Our target is a bacterial HD domain-containing protein, or possibly one domain of it. The site is a largely helical surface with adjoining loops, where nonpolar patches lie among charged side chains.

Here is the target sequence: MKDFLVKTIPEFLLVKDEALREKCLNTWELAIKEGGWCERSILKLPFVLTELKDCPVLLVEHVRNVTQTASMIAKFFNQAYQTTEKVDEDVVIAGALLHDVGKLLEYESKDGEYAYSQRGQYVRHPAAGGILASKNGLPEMVVHIILTHSFEGDKSYQTPESYIVKTADWLNFNYLAFTYPNQMKH

And here is the starting design, a 66-residue minibinder: QSEAGKYQEAFFRQLFFYMRYVPKGKFSKLMRLALELFDDFLNGKKSFDELLEILREKYPGIPYSI

Structure prediction before any mutation:
């Protein structure tokens, strides 16, 4: 399973701290097990169910793209600005890798179609993902990113790391909303 | 109208409320306990009232809302 995850999402290797990387992989494995997914079915999971009509983007593609976007922003800020505190790039990358992992509990597959699971109709992925990450011992900064990356976190305290991941996620979502016909959810 | 959905908003409201009152750098223990208790609630191991009671006992100086 972990070799498959790294092959599918090579951005796991961007996490320099090996122990942190292992915890990220453990969190994805737990989500796959609890959601009843397998290697083949993970590759077919959609990015969204209702927010972007007929969106062809898969969950794995979205996770990869947000991670690349967030990583580039964090690296750029660390190079461009002379501040006393730097953005923790490993925290940003780990947060991006895990931000949507709760969707594995939020979605289900039935007869080849995807829908919200019974739990997912009422428990959104930021909460589900935060629980999964906390169970696997992710640092509080990473758990905070997961809990706050969507609209639930709009009024919460932000860190530079959480703001970067939240922004990268919305940037990718809005790009798709602008570029696909009839994609805006009313 | 599942019981879980009714309590998700309350869970986020309580969690972010606690984060405002717990000193930065020490909210990790509170956050992890709250997430563990909410997971127990989602799995039917505890009621939401039991969740709040445990948090109130462990962190009595923080105002709680239902």
């Amino acid at each position: 399973m972990k070799d498959f995850l790294v092959k599918t999402i090579p951005e796991f290797l961007l996490v320099k701290d090996e122990a942190l990387r292992e915890k990220c992989l453990n969190t994805w494995e737990l989500a796959i097990k609890e959601g009843g997914w397998c290697e083949r079915s993970i590759l077919k999971l959609p990015f969204v169910l209702t927010e972007l009509k007929d969106c062809p983007v898969l969950l794995v593609e979205h996770v990869r793209n947000v991670t690349q976007t967030a990583s580039m922003i964090a690296k750029f800020f660390n190079q461009a600005y002379q501040t006393t505190e730097k953005v923790d790039e490993d925290v940003v990358i780990a947060g991006a890798l895990l931000h949507d992992v709760g969707k594995l509990l939020e979605y289900e597959s039935k007869d080849g179609e995807y829908a919200y699971s019974q739990r997912g109709q009422y428990v959104r992925h930021p909460a589900a993902g935060g629980i999964l990450a906390s169970k696997n011992g992710l640092p509080e900064m990473v758990v905070h990113i997961i809990l706050t990356h969507s609209f639930e976190g709009d009024k919460s305290y932000q860190t530079p790391e959480s703001y970067i991941v939240k922004t990268a996620d919305w940037l990718n979502f809005n790009y798709l909303a602008f570029t696909y016909p009839n994609q805006m959810k009313h | 109208q599942s019981e879980a959905g009714k309590y998700q908003e309350a869970f986020f409201r309580q969690l972010f409320f606690y984060m405002r009152y717990v000193p930065k750098g020490k909210f990790s223990k509170l956050m992890r306990l709250a997430l563990e208790l909410f997971d127990d609630f989602l799995n039917g191991k505890k009621s939401f009232d039991e969740l709040l009671e445990i948090l109130r006992e462990k962190y009595p100086g923080i105002p709680y809302s239902i």

Everything we say about structures and binding comes from computation, not measurement.

The binder presents two helices. From the first, Phe12 and Phe16 rest on the target around Leu147 and Glu152. From the second, Met31 and Leu35 also meet the target's Leu147, while Asp39 pairs with its Lys135. Substitutions are named by binder position, and each step is made on, and compared with, the best design so far.

We begin with Met19Gln, which leaves predicted binding about the same. Methionine lies against the target's His144, whereas glutamine hydrogen bonds to His144 and Ser156. Polar contacts apparently make an even trade for nonpolar packing, and we keep the starting design.

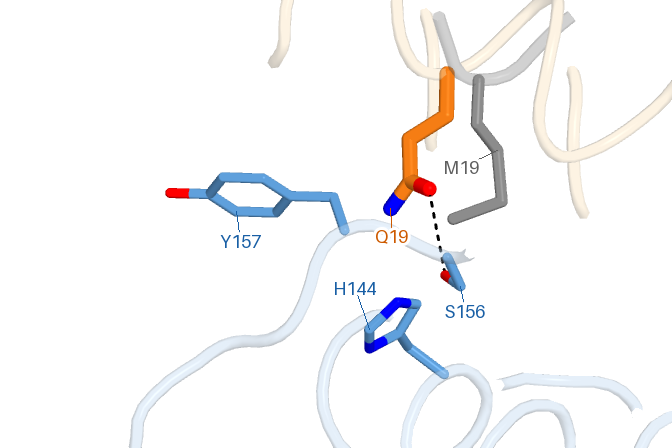
Met19Gln beside the target's His144, Ser156 and Tyr157, with the old side chain gray, the new one orange and target residues blue. Here and below, any dashes link polar atoms that lie close in one sampled model; the text follows the consensus of the predictions, so the two can differ.

Asp39Ser is predicted to diminish binding sharply. Aspartate touches the target's Ile131 and forms a salt bridge with Lys135; with serine, the binder has no reliable placement. Serine is shorter and uncharged, so losing the charge pair is the likely cause.

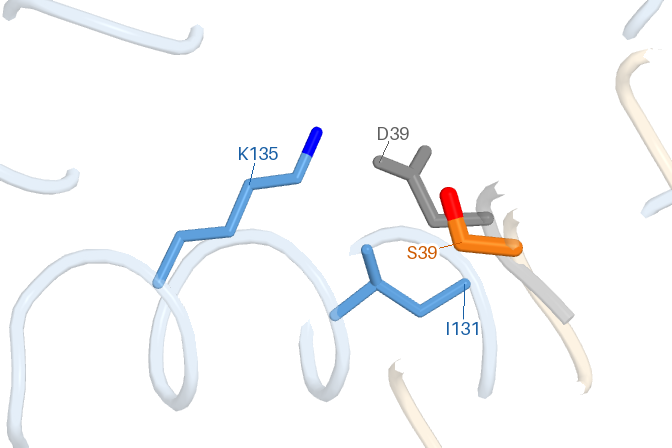
Asp39Ser with the target's Ile131 and Lys135.

With Gln8His, the predicted effect is neutral. Glutamine contacts the target's Val123 and hydrogen bonds to the backbone of Arg124. Histidine bonds to the backbone of Tyr122 instead and leans on Tyr122 and Val123, while the binder's Phe12 loses touch with Pro126 and Glu152. One backbone bond seems to stand in for another, and Gln8 stays.

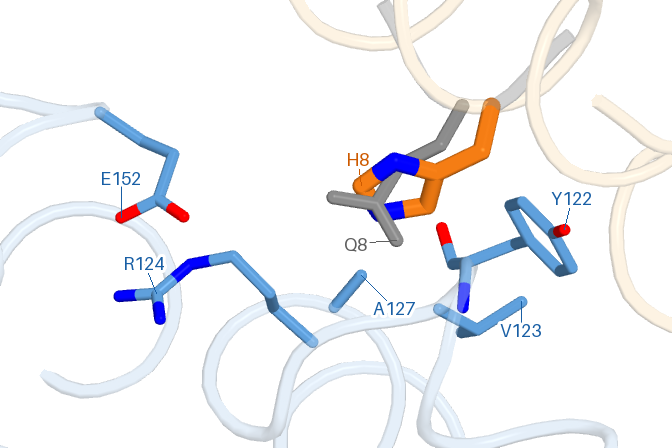
Gln8His near the target's Tyr122, Val123 and Arg124.

Leu35Arg underperforms badly in silico. Leucine sits on the target's Gly130, Ile131 and Leu147, and the arginine variant yields no trustworthy complex. That nonpolar patch probably has neither room nor a partner for a long, charged side chain.

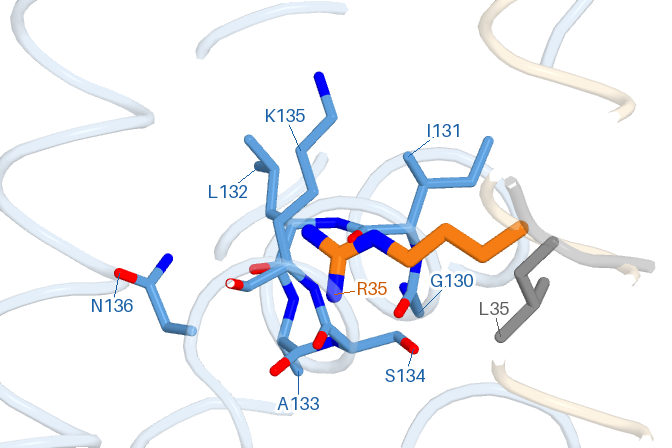
Leu35Arg laid onto the earlier design's pose, near the target's Gly130, Ile131 and Ser134.

Gln1Glu makes no appreciable difference to predicted binding. At this tip of the binder, glutamine has no steady contact and glutamate only grazes the target's Tyr122, so the new charge has little to act on. We leave it behind.

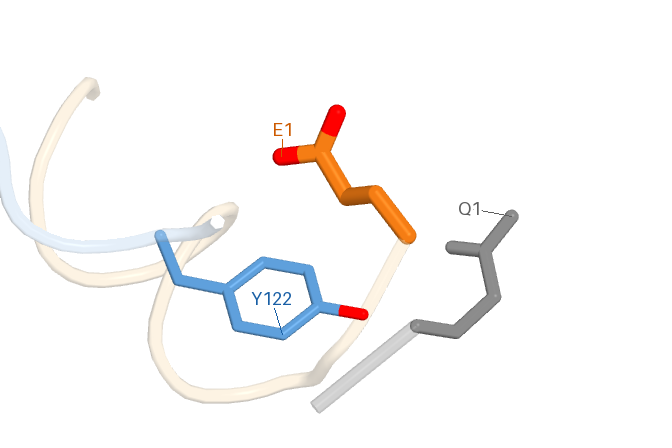
Gln1Glu with the target's Tyr122.

For Leu42Trp, predicted binding is much weaker. Leucine makes a nonpolar contact with the target's Val123, but with tryptophan the docking becomes uncertain. Both side chains are hydrophobic, so the trouble may be the size and shape of the ring.

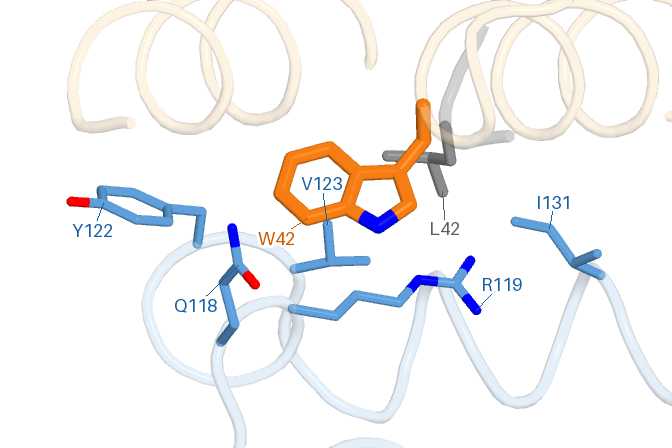
Leu42Trp near the target's Arg119, Val123 and Ile131.

Next comes Arg32Trp, and the predicted effect is strongly negative. Arginine hydrogen bonds to the backbone of the target's Leu138, while tryptophan leaves the binder without a dependable pose. A rigid ring presumably cannot reproduce the reach of that flexible donor.

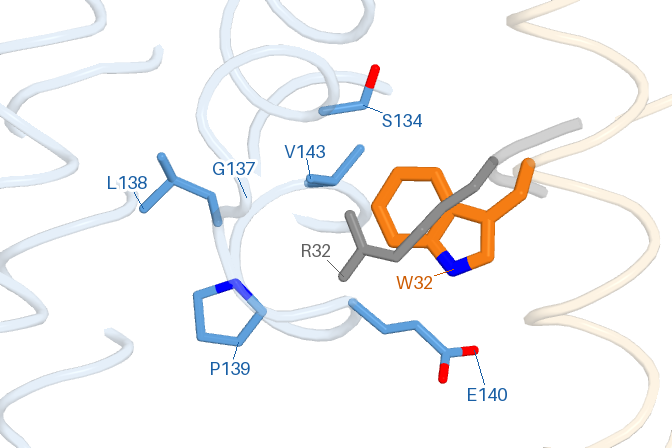
Arg32Trp near the target's Gly137, Leu138 and Glu140.

Gln1Leu and Leu42Glu, made together, are predicted to diminish binding greatly. No convincing arrangement emerges for the variant. Gln1 had no steady partner, so suspicion falls on putting a charge where Leu42 met the target's Val123, although this step cannot separate the two substitutions.

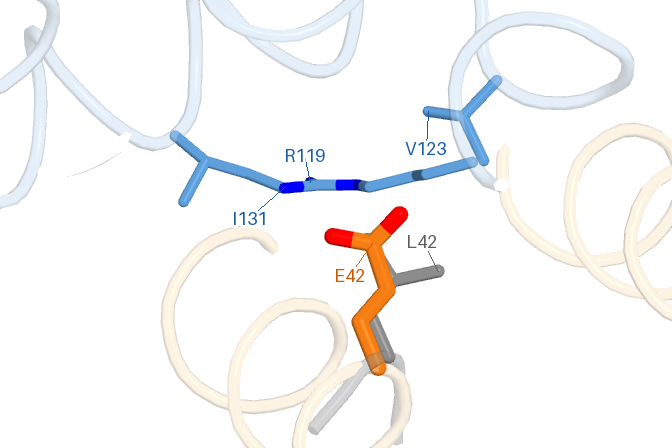
Leu42Glu laid onto the earlier design's pose, with the target's Arg119, Val123 and Ile131.

Arg13Glu outperforms the starting design in silico and becomes the best design so far. Neither side chain at this first-helix position holds a steady contact with the target, so the contacts do not explain the gain. Reversing the charge might affect longer-range electrostatics or the binder's own helix.

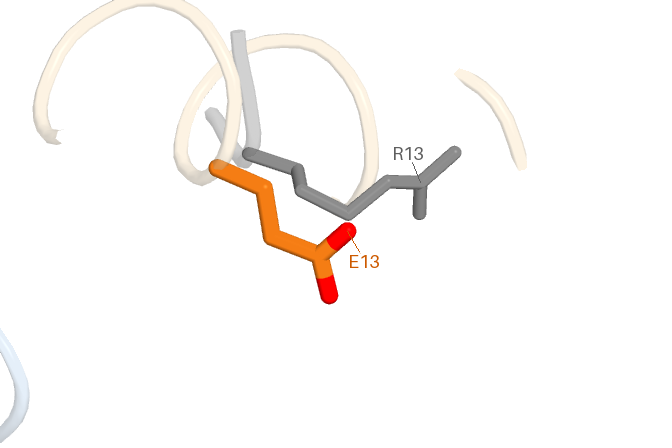
Arg13Glu, with no target residue close enough to be drawn.

On that background, Gln8Met gives far weaker predicted binding. Glutamine offered a hydrogen bond to the target's backbone; with methionine, the complex cannot be modelled with confidence. Since histidine also made a backbone bond and was tolerated, this position seems to need a polar donor, which methionine lacks.

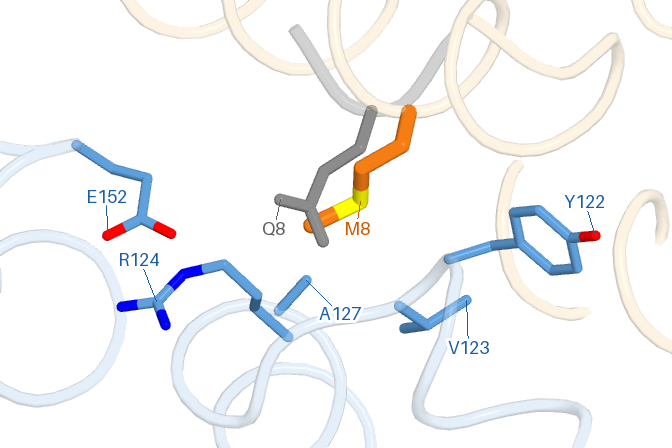
Gln8Met near the target's Val123, Arg124 and Glu152.

Now we combine Met19Gln with Phe27Arg. The pair is predicted to boost binding, and we carry both forward. In the design carrying Glu13, Met19 and Phe27 both rest against the target's Tyr157, and their replacements do too. Polar side chains may suit this edge, and arginine can lie favorably against an aromatic ring. Met19Gln alone was neutral, but on a different background, so we cannot assign the credit.

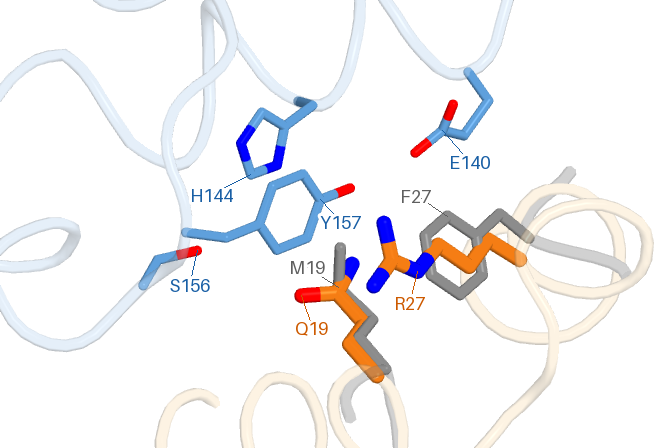
Met19Gln and Phe27Arg near the target's Glu140, His144 and Tyr157.

Phe16Glu together with Met31Asp has a large negative predicted effect. Phe16 covered the target's Thr148, Glu152, Gly153 and Ser156, whereas glutamate reaches only Lys155. Met31 spanned Glu140, Val143, His144 and Leu147, whereas aspartate retains only Leu147. The binder's Gln19 gains a hydrogen bond to Ser156, but that appears poor compensation for the lost packing and for bringing acids toward an already acidic area. Either substitution, or both, could be responsible.

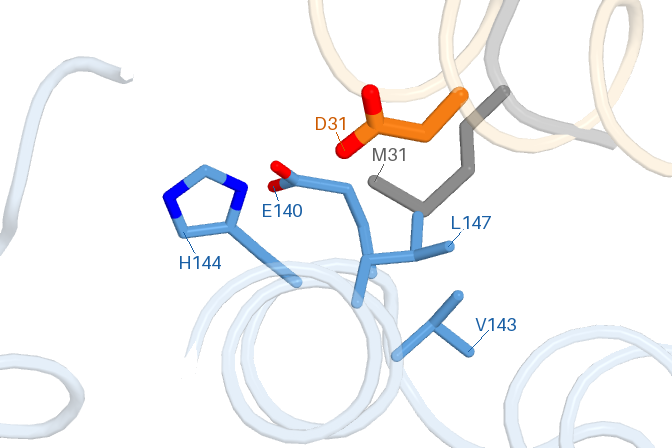
Met31Asp with the target's Glu140, Val143, His144 and Leu147.

Phe12Trp underperforms in silico. Tryptophan keeps phenylalanine's contacts with the target's Ala127, Leu147 and Glu152 and adds Pro126. Elsewhere, the binder's Arg32 gains a hydrogen bond to Ser134 and its Leu42 reaches Arg119, but its Phe16 comes away from Thr148. The larger ring may shift how the helices sit, and we see that extra contacts need not mean a better fit.

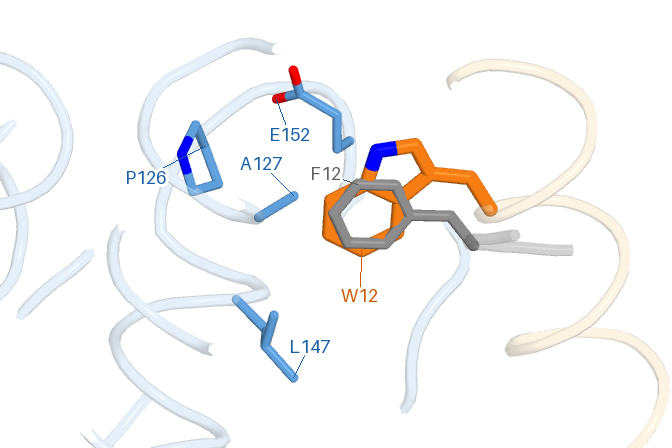
Phe12Trp with the target's Pro126, Ala127, Leu147 and Glu152.

With Gln19His, predicted binding is considerably weaker. Glutamine lay against the target's Tyr157, but histidine finds no lasting partner. The binder's Arg27 loses Tyr157 as well, and its Phe16 loses Glu152. Methionine and glutamine both fit here, which suggests that a slender, flexible side chain suits this spot better than a ring.

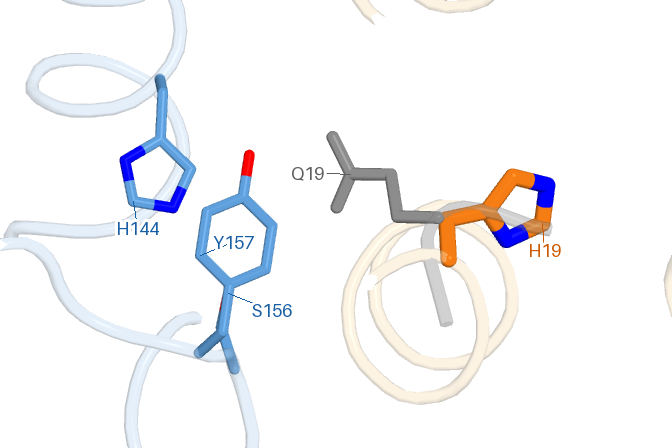
Gln19His near the target's His144, Ser156 and Tyr157.

For Gly5Met, the predicted effect is positive, giving us a new best design so far. Glycine, in the loop before the binder's first helix, hardly reached the target's Tyr122. Methionine stretches along Gln121, Tyr122, Val123 and Arg124, and the binder's Gln8 gains a hydrogen bond to Glu152. The new side chain probably covers unused surface and steadies this end of the binder.

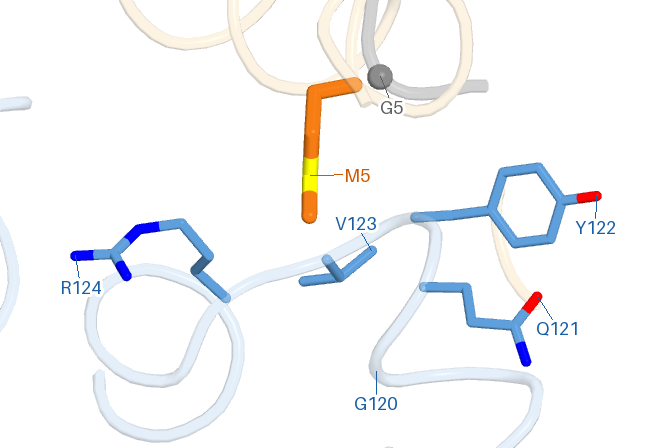
Gly5Met alongside the target's Gln121, Tyr122, Val123 and Arg124.

Phe38Lys is predicted to diminish binding severely. Phenylalanine rests on the target's Val123, and the lysine variant has no well-defined position on the target. We have likely exchanged a nonpolar contact for a charge in hydrophobic surroundings, so Phe38 stays.

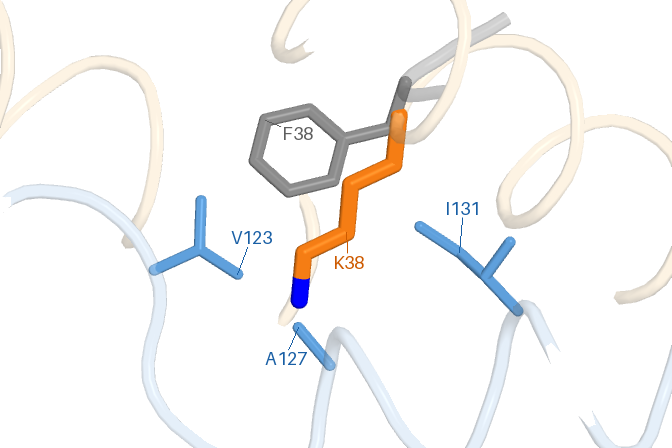
Phe38Lys laid onto the earlier design's pose, with the target's Val123, Ala127 and Ile131.

The best design overall therefore carries Gly5Met, Arg13Glu, Met19Gln and Phe27Arg. It far outperforms the starting design in silico, and its interface is predicted with confidence.

Here is its sequence: QSEAMKYQEAFFEQLFFYQRYVPKGKRSKLMRLALELFDDFLNGKKSFDELLEILREKYPGIPYSI

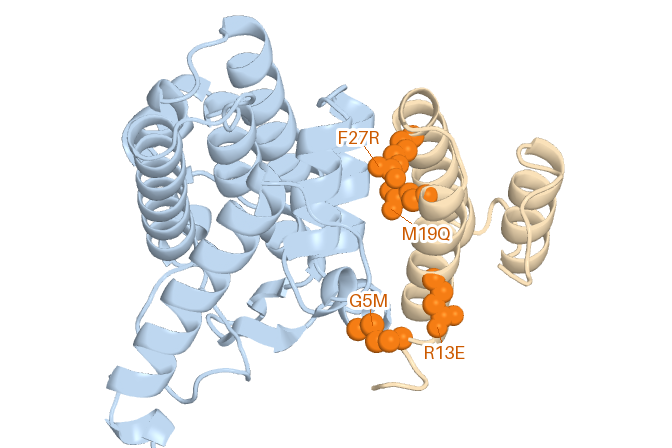
The whole final complex, with the target pale blue, the binder pale orange and the side chains that differ from the start as orange spheres.

So what does this target want from a binder? The predictions favor a nonpolar center: Phe12, Met31 and Leu35 around the target's Leu147, Phe16 beside them, and Phe38 and Leu42 on its Val123. The evidence for Phe16 and Met31 comes only from changing them together. Around that center, they favor a polar donor at binder position 8 and arginine at 32 to meet the target's backbone, with aspartate at 39 pairing with its Lys135 and, in the final model, Arg119.

Toward the edges, the predictions favor methionine at binder position 5, glutamine at 19 together with arginine at 27 against the target's Tyr157, and, for reasons still unclear, glutamate at 13. They argue against charges in the nonpolar center, against tryptophan at 12, 32 or 42 and histidine at 19, and against giving up the polar anchors.